# Reworking a nanobody loop against a DUF177 domain protein

The target was a DUF177 domain-containing protein from a Flavobacteriales bacterium, and the binder was a nanobody. The site posed a mixed chemical problem. A strand of the target offered acidic, basic and aromatic side chains in close succession, together with backbone groups able to hydrogen-bond, and a nearby helix added a small greasy patch. A binder had to satisfy the charges, cover the greasy surface and keep its own loop in register with the strand.

Target: MDVLKPYRIPFRGLKEGIHQFEFRLDGAFFEEFENEELIDSSFSIDLELDKKPTFLELRFDFEGEFKTECDRCMEDLTLPIEGSRDLIAKENGDMDDEDIICIGMNDTEVDLSRVFYEAIVIALPLKRAHEESDCDPEVLNDLDTYSRSDSEEMDPRWEALKKLK
Starting nanobody: QVQLVESGGGLVQPGGSLRLSCAASGSLSEMNIVGWYRQAPGEQRESVASMTSDGRTNYADSVKGRFTISRDNAKNTVALQMNSLKPEDTAVYYCHAKRELDPVGIRYWGQGTQVTVSS

Predicted complex (target, then binder):
Amino acid sequence: MDVLKPYRIPFRGLKEGIHQFEFRLDGAFFEEFENEELIDSSFSIDLELDKKPTFLELRFDFEGEFKTECDRCMEDLTLPIEGSRDLIAKENGDMDDEDIICIGMNDTEVDLSRVFYEAIVIALPLKRAHEESDCDPEVLNDLDTYSRSDSEEMDPRWEALKKLK
Amino acid sequence: QVQLVESGGGLVQPGGSLRLSCAASGSLSEMNIVGWYRQAPGEQRESVASMTSDGRTNYADSVKGRFTISRDNAKNTVALQMNSLKPEDTAVYYCHAKRELDPVGIRYWGQGTQVTVSS
């Protein structure tokens, strides 16, 4: 079954003017993009599609909760995420323009799944930690103990982050 | 594709009544929620009354006891009976419907009808 099909919007039957859609994105959506980091997270998107004679104007806002682990104490962490995008979908658009979705002459749908996914990924914070007062003191104390004995070695997770830059 | 068209707005004196009606080009029985919003000049659009598909209603505190939402699926209409109108009820009233097709929801809006309550 094509999990991403609902995120392709049939626009041929729409009248010119404004149309409003809401989308929910959960683990099934993010699994299709092979993103294990977002599997436990969920987002909602409010989309405004303004159908013009020869192109579509697309504006959307998203909000959700990013469920992950605190980098400091390793306990569960939930971070609020929000953002917005403005885009145009048209024929023969510049494929290098990040604000343009190219649509074919015979297309009847516009696929927004990748655009939604990428907007959320870009909005994720680099720092993933509780405020210090919200971390479990016993976990922090245990980390301090092991940290003193391992102070000269890098955490393998930080090694991987350095390579991503 | 569903179109919503409001009627019944107009000018009325304080304490008067109006009945707004909203006709739909598509089936309202497929909508998960139908309702009415209003917007006064310079203000944000606010929910006035809503009804779920199983008939549960919700009203803004400012209109409770004065306004009644009703739905007639056979006539494919939703109505708002407005009694004991006050000058602060002056606004453009919009018919609203939402269809849930999980994971997608589609919102439909009417063009609006003016209600003016003048003292």

Numbering runs straight along each chain as shown, not by an antibody scheme. Structures and outcomes alike were computed, by scoring modelled interfaces, and nothing was measured.

The target strand ran from Gln20 to Arg24, the helix supplied Pro6 and Tyr7, and Lys15 sat in a loop. Most of the binder's contacts came from its third variable loop, CDR3, where every swap below was made. Binder residues 103, 105 and 107 hydrogen-bonded through their backbones to the backbones of target Arg24, Glu22 and Gln20. Each candidate was built from the running best, which at first was the starting nanobody.

1. The first candidate carried Glu100 to Trp. Glu100 formed a salt bridge with target Arg24 but also lay near target Glu22, a like charge. With Glu100 to Trp, binding was predicted to weaken, and the running best stayed as it was. The model offered no reliable placement for Trp100. A large, uncharged ring probably suited this charged neighborhood poorly.

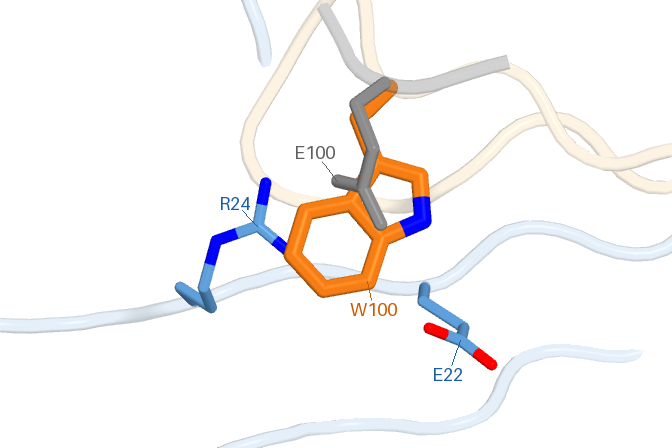
Binder Glu100 to Trp near target Glu22 and Arg24, laid onto the earlier pose, with the old side chain gray, the new one orange and the target's residues blue. Only one of the repeated predictions is pictured each time, with dashes for its possible hydrogen bonds; the text goes by what most predictions agree on, which may be fewer bonds.

2. This candidate combined Lys98 to Ser, Gly105 to Asp, Ile106 to Leu and Arg107 to His. Lys98 and Arg107 both formed salt bridges with target Glu22, Gly105 held its backbone hydrogen bond there, and Ile106 packed against target Phe21. Affinity annotation (the four swaps together): a predicted decline from the running best, which was kept. None of the new residues could be placed with confidence. Trading positive charge for negative beside Glu22 may have hurt, though the swaps cannot be separated.

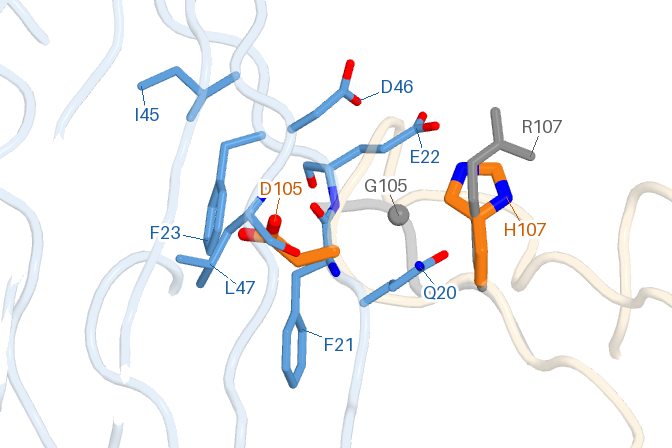
Binder Gly105 to Asp and Arg107 to His, laid onto the earlier pose, with target Gln20, Phe21, Glu22, Phe23, Ile45, Asp46 and Leu47.

3. The next candidate tested Asp102 to Glu. Asp102 formed a salt bridge with target Arg24. Relative to the running best, Asp102 to Glu was predicted to make the interaction neither stronger nor weaker, so Asp102 was retained. Glu102 kept the salt bridge and also packed against Arg24. The two acids carry the same charge, which plausibly explains the tie.

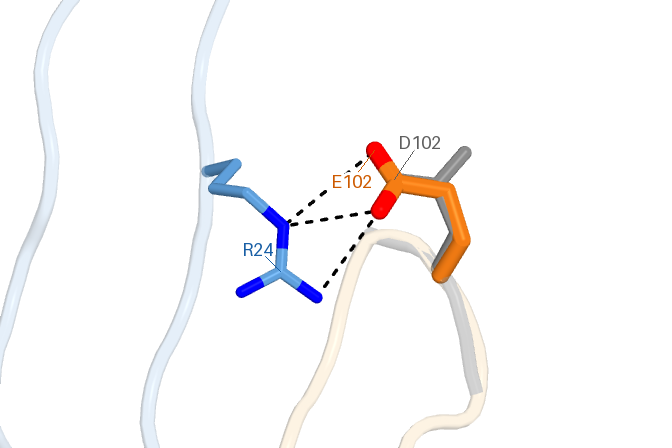
Binder Asp102 to Glu beside target Arg24.

4. Here Asp102 to Glu was paired with Arg107 to Asp. Arg107 packed against target Glu22 and bridged to it, besides its backbone bond to Gln20. Quick pass on the pair: it seemed to hurt predicted binding, and the running best did not change. Neither new residue had a dependable pose. Since Glu102 alone had made no difference, suspicion falls on Asp107, which would bring a negative charge toward Glu22.

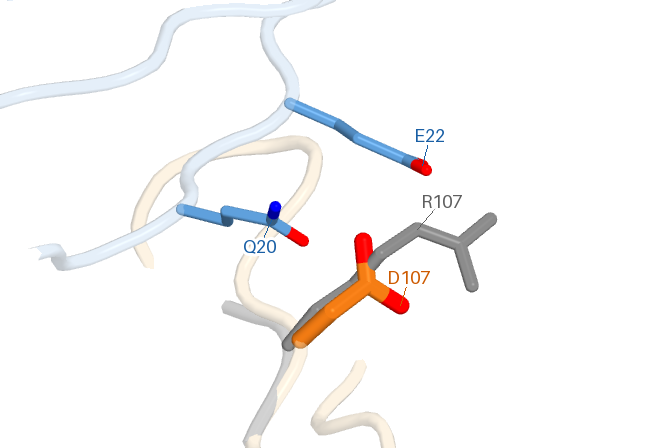
Binder Arg107 to Asp near target Gln20 and Glu22, laid onto the earlier pose.

5. This candidate joined Glu100 to Asp with Arg107 to His. Glu100 had its bridge to target Arg24 and its like-charged neighbor Glu22; Arg107 had its bridge to Glu22. Against the target, the Asp100 and His107 form was predicted to perform far better than the running best, and it became the new one. His107 kept the backbone bond to Gln20, packed against Gln20 and Glu22, and hydrogen-bonded to Glu22. Asp100 made no steady contact, and framework Gln1 lost its packing on Lys15. Less like-charge repulsion near Glu22 may have helped, but the two swaps cannot be credited separately.

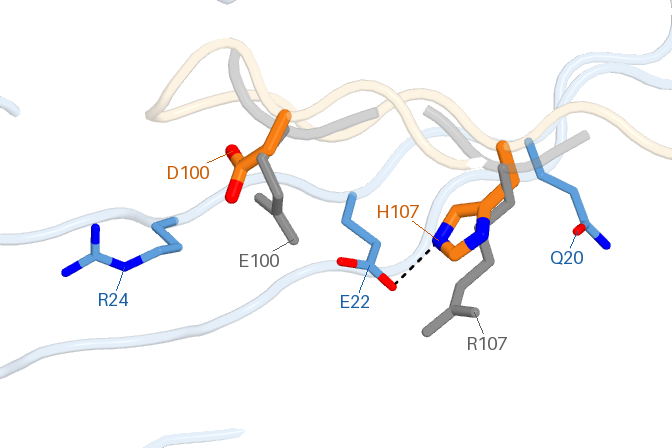
Binder Arg107 to His and Glu100 to Asp near target Gln20, Glu22 and Arg24.

6. Four swaps came together: Lys98 to Arg, Val104 to Leu, Gly105 to Arg and His107 to Phe. Val104 packed against target Pro6 and Phe23, while Lys98, Gly105 and His107 all engaged Glu22. With these four swaps, binding was predicted to weaken greatly, and the running best stood. No trustworthy pose emerged for any of them. Phe107 could not replace the side-chain hydrogen bond to Glu22, which may be part of the loss.

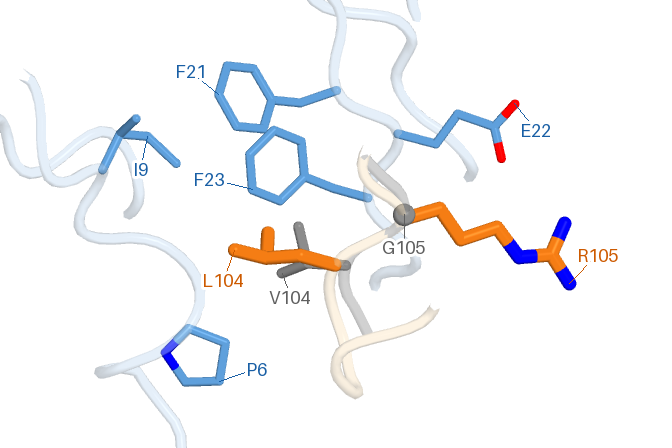
Binder Val104 to Leu and Gly105 to Arg, laid onto the earlier pose, with target Pro6, Ile9, Phe21, Glu22 and Phe23.

7. This candidate held Asp102 to Thr, Val104 to Pro, Gly105 to Ser and His107 to Arg. The old residues supplied the bridge to target Arg24, the packing on Pro6 and Phe23, and the bonds to Glu22 and Gln20. Affinity annotation (the four swaps together): a large predicted decline from the running best, which was retained. The new side chains were left without a clear position. Proline's rigid ring may have disturbed a stretch that relies on backbone hydrogen bonds, but the other swaps could share the blame.

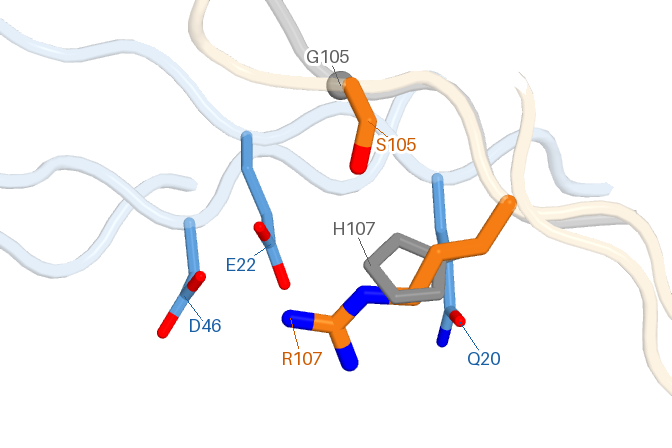
Binder His107 to Arg and Gly105 to Ser, laid onto the earlier pose, with target Gln20, Glu22 and Asp46.

8. Next came Lys98 to Ser, Pro103 to Phe, Gly105 to Asp and His107 to Asn. Pro103 packed against target Pro6, Tyr7 and Arg24 and held a backbone bond to Arg24; the other three residues engaged Glu22. Relative to the running best, this set was predicted to make the interaction much weaker, and it was not carried forward. The modelled contacts were too uncertain to read. Losing Lys98's positive charge while adding an acid at 105 may again have set the loop against Glu22.

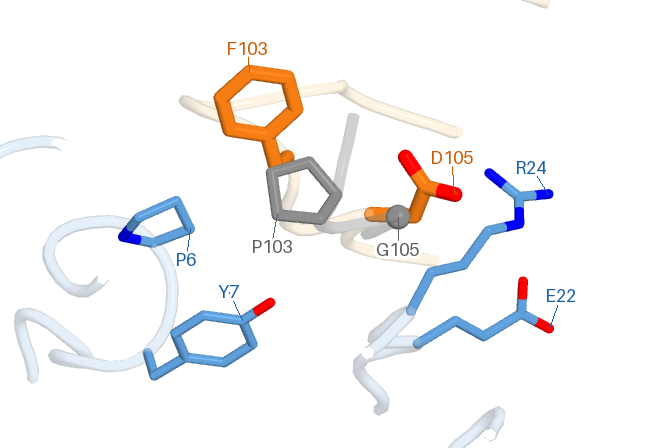
Binder Pro103 to Phe and Gly105 to Asp near target Pro6, Tyr7, Glu22 and Arg24.

9. This candidate had Gly105 to Ser and His107 to Asp. Gly105 gave its backbone bond to target Glu22, and His107 touched both Gln20 and Glu22. Quick pass on the pair: it seemed to hurt predicted binding badly, leaving the running best in place. Neither residue was placed convincingly. Asp107 would again put like charge near Glu22, though the share due to Ser105 is unknown.

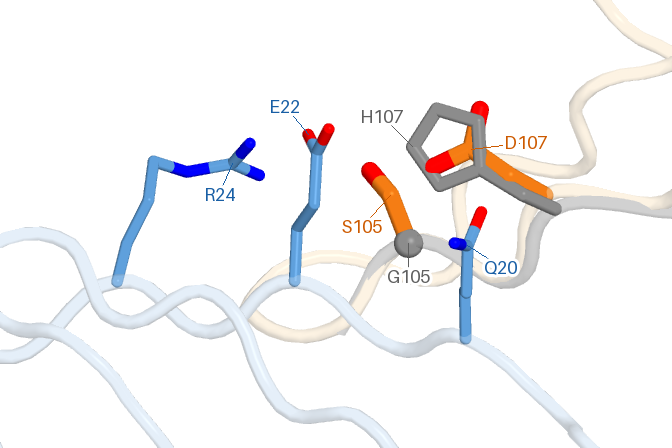
Binder His107 to Asp and Gly105 to Ser near target Gln20, Glu22 and Arg24.

10. A single swap followed, Val104 to Gln. Val104 packed against target Pro6 and Phe23. Against the target, the Gln104 form was predicted to perform far worse than the running best, so Val104 stayed. Its new contacts could not be assigned. With the rest of the loop unchanged, a longer, polar side chain was probably a poor stand-in for compact, greasy valine.

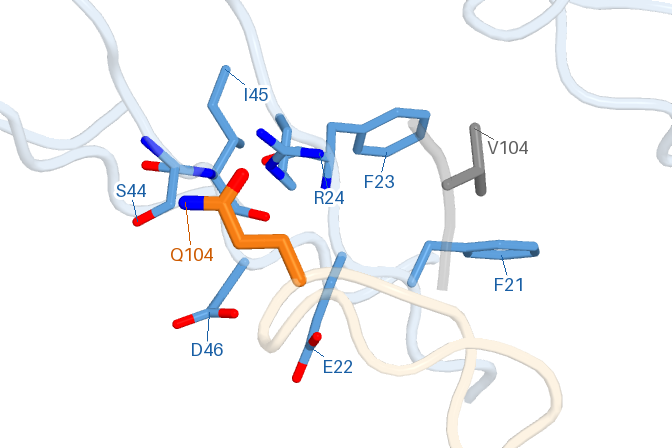
Binder Val104 to Gln, laid onto the earlier pose, with target Phe21, Glu22, Phe23, Arg24, Ser44, Ile45 and Asp46.

11. His107 to Asn was then tried alone. His107 packed against target Gln20 and Glu22 and hydrogen-bonded to both, to Gln20 through its backbone. With His107 to Asn, binding was predicted to weaken, and His107 was kept. Asn107 retained both hydrogen bonds but lost the packing, and framework Gln3 no longer packed on Lys15. The smaller side chain likely covered less of the strand.

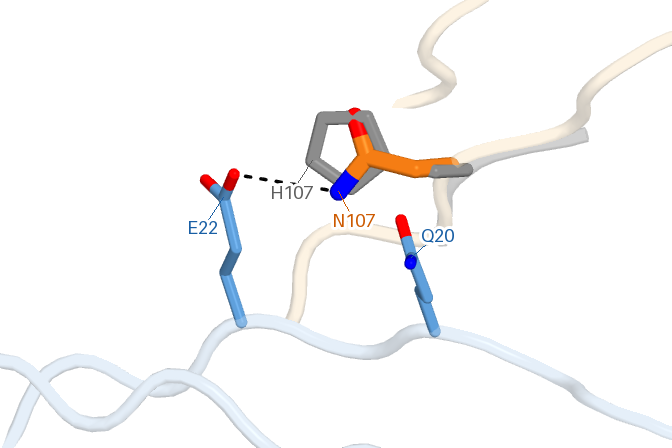
Binder His107 to Asn near target Gln20 and Glu22.

12. Position 104 returned with Val104 to Ser, again replacing the residue that packed on target Pro6 and Phe23. Affinity annotation (Val104 to Ser): a large predicted decline from the running best, which was unchanged. The model settled on no clear pose. Serine is smaller and more polar than valine, so it probably filled the greasy contact poorly.

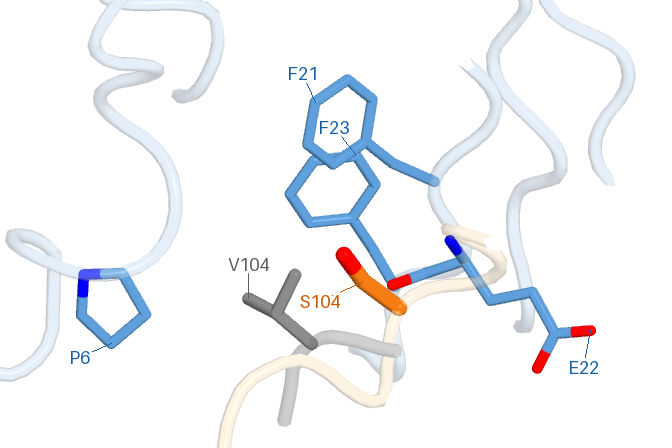
Binder Val104 to Ser, laid onto the earlier pose, with target Pro6, Phe21, Glu22 and Phe23.

13. Val104 to Met came next, testing another greasy side chain against target Pro6 and Phe23. Relative to the running best, Val104 to Met was predicted to make the interaction much weaker, and Val104 remained. Met104 had no well-defined contacts. Because methionine is also greasy, its greater length may have been the difficulty.

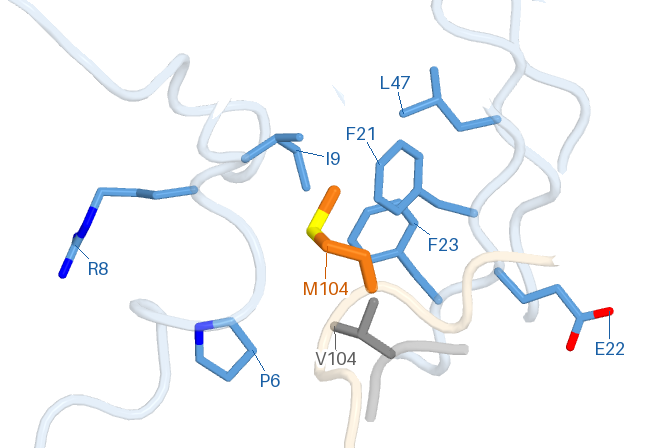
Binder Val104 to Met, laid onto the earlier pose, with target Pro6, Arg8, Ile9, Phe21, Glu22, Phe23 and Leu47.

14. This candidate made one small change, Gly105 to Ala. Gly105 contributed a backbone hydrogen bond to target Glu22. Quick pass on Gly105 to Ala: it seemed to help predicted binding, and it became the new running best. Ala105 kept the same bond and added no listed contact, so the contacts do not explain the gain. Alanine is less flexible than glycine, which may have steadied the loop.

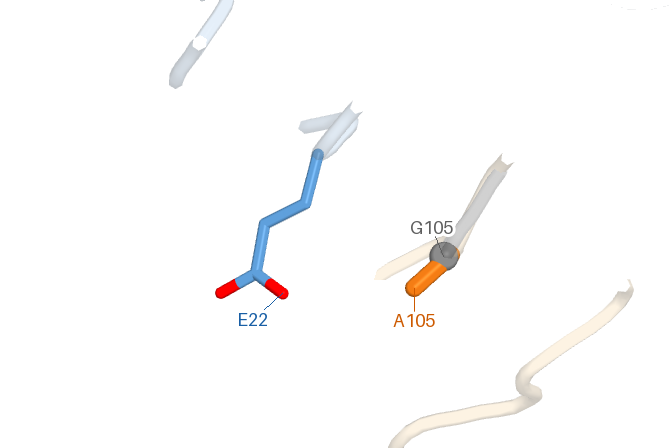
Binder Gly105 to Ala beside target Glu22.

15. Lys98 to Arg was combined with Val104 to Gln, now alongside Ala105. Lys98 bridged to target Glu22, and Val104 packed on Pro6 and Phe23. Against the target, the Arg98 and Gln104 form was predicted to perform far worse than the running best, which was kept. Neither residue had a pose to rely on. Arg98 preserved the positive charge, and Gln104 had already done badly alone, so position 104 is the likelier culprit.

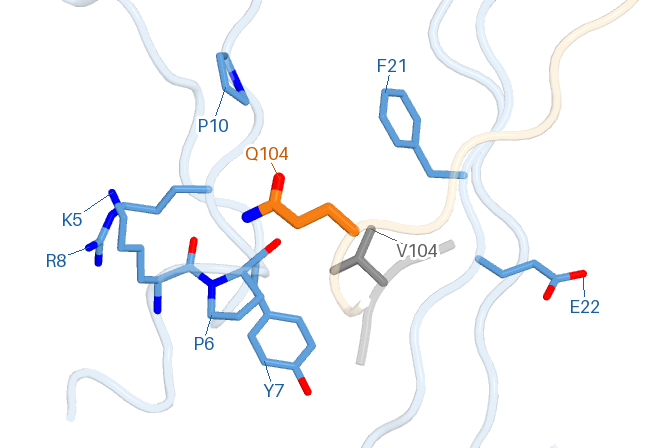
Binder Val104 to Gln, laid onto the earlier pose, with target Lys5, Pro6, Tyr7, Arg8, Pro10, Phe21 and Glu22.

16. This candidate brought Asp100 to Glu, Asp102 to Tyr, Pro103 to Met and Val104 to Gln. In the running best, Asp100 and Asp102 both bridged to target Arg24, Pro103 packed on Pro6, Tyr7 and Arg24, and Val104 packed on Pro6 and Phe23. With these four swaps, binding was predicted to improve, and they were carried forward. Tyr102 packed on Met1 and Pro6. Met103 packed on Pro6, Arg24 and Asp26 and kept its backbone bond to Arg24. Gln104's side chain hydrogen-bonded to the backbone of Pro6 while packing on Phe23, and Ala105 now packed on Glu22. Glu100 made no steady contact. New greasy and aromatic contacts may have made up for the lost salt bridges, but no single swap can claim the gain.

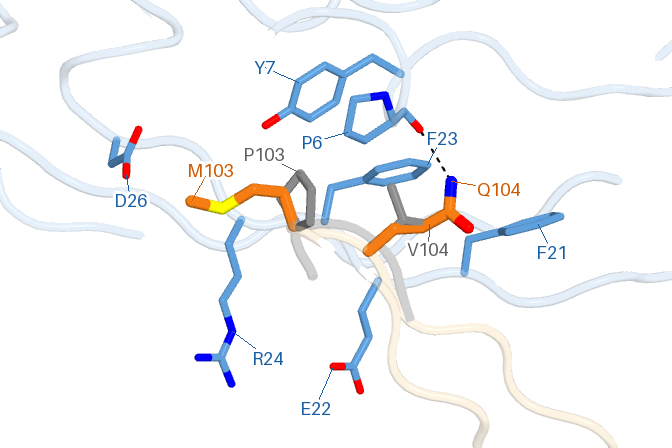
Binder Pro103 to Met and Val104 to Gln near target Pro6, Tyr7, Phe21, Glu22, Phe23, Arg24 and Asp26.

That last candidate was the overall best, predicted to bind far better than the starting nanobody.

Final nanobody: QVQLVESGGGLVQPGGSLRLSCAASGSLSEMNIVGWYRQAPGEQRESVASMTSDGRTNYADSVKGRFTISRDNAKNTVALQMNSLKPEDTAVYYCHAKRELYMQAIHYWGQGTQVTVSS

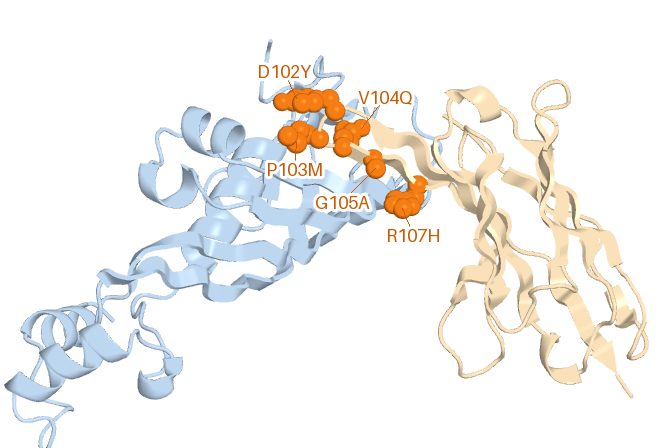
The whole final complex, with the target pale blue, the binder pale orange and the side chains that differ from the start shown as orange spheres.

What this target wants from a binder, as far as the predictions go, is a loop that holds the strand through its backbone and matches each neighbor's chemistry. Around target Glu22, they favor a positive Lys98 and a His107 that can both pack and hydrogen-bond. Asn107 alone was weaker, and acids at 105 or 107 appeared only in losing candidates, although always with other swaps. Every change at Lys98 also came in a losing group, so its importance is likely but not isolated.

Position 105 favors something very small: alanine beat glycine on its own, while serine, aspartate and arginine failed in company. Near Arg24, an acid at 102 is useful but not essential, since Tyr102 served in the final design by reaching Met1 and Pro6. At 100, tryptophan looks worth avoiding, while either acid was acceptable in a suitable setting.

Position 104 teaches the most caution. Valine was clearly preferred over glutamine, serine and methionine when each was tried alone, yet glutamine belonged to the best design once its neighbors had changed too. The predictions therefore favor choosing residues 102 to 104 as a set that covers Pro6 and Phe23, while leaving the backbone bonds to Gln20, Glu22 and Arg24 intact.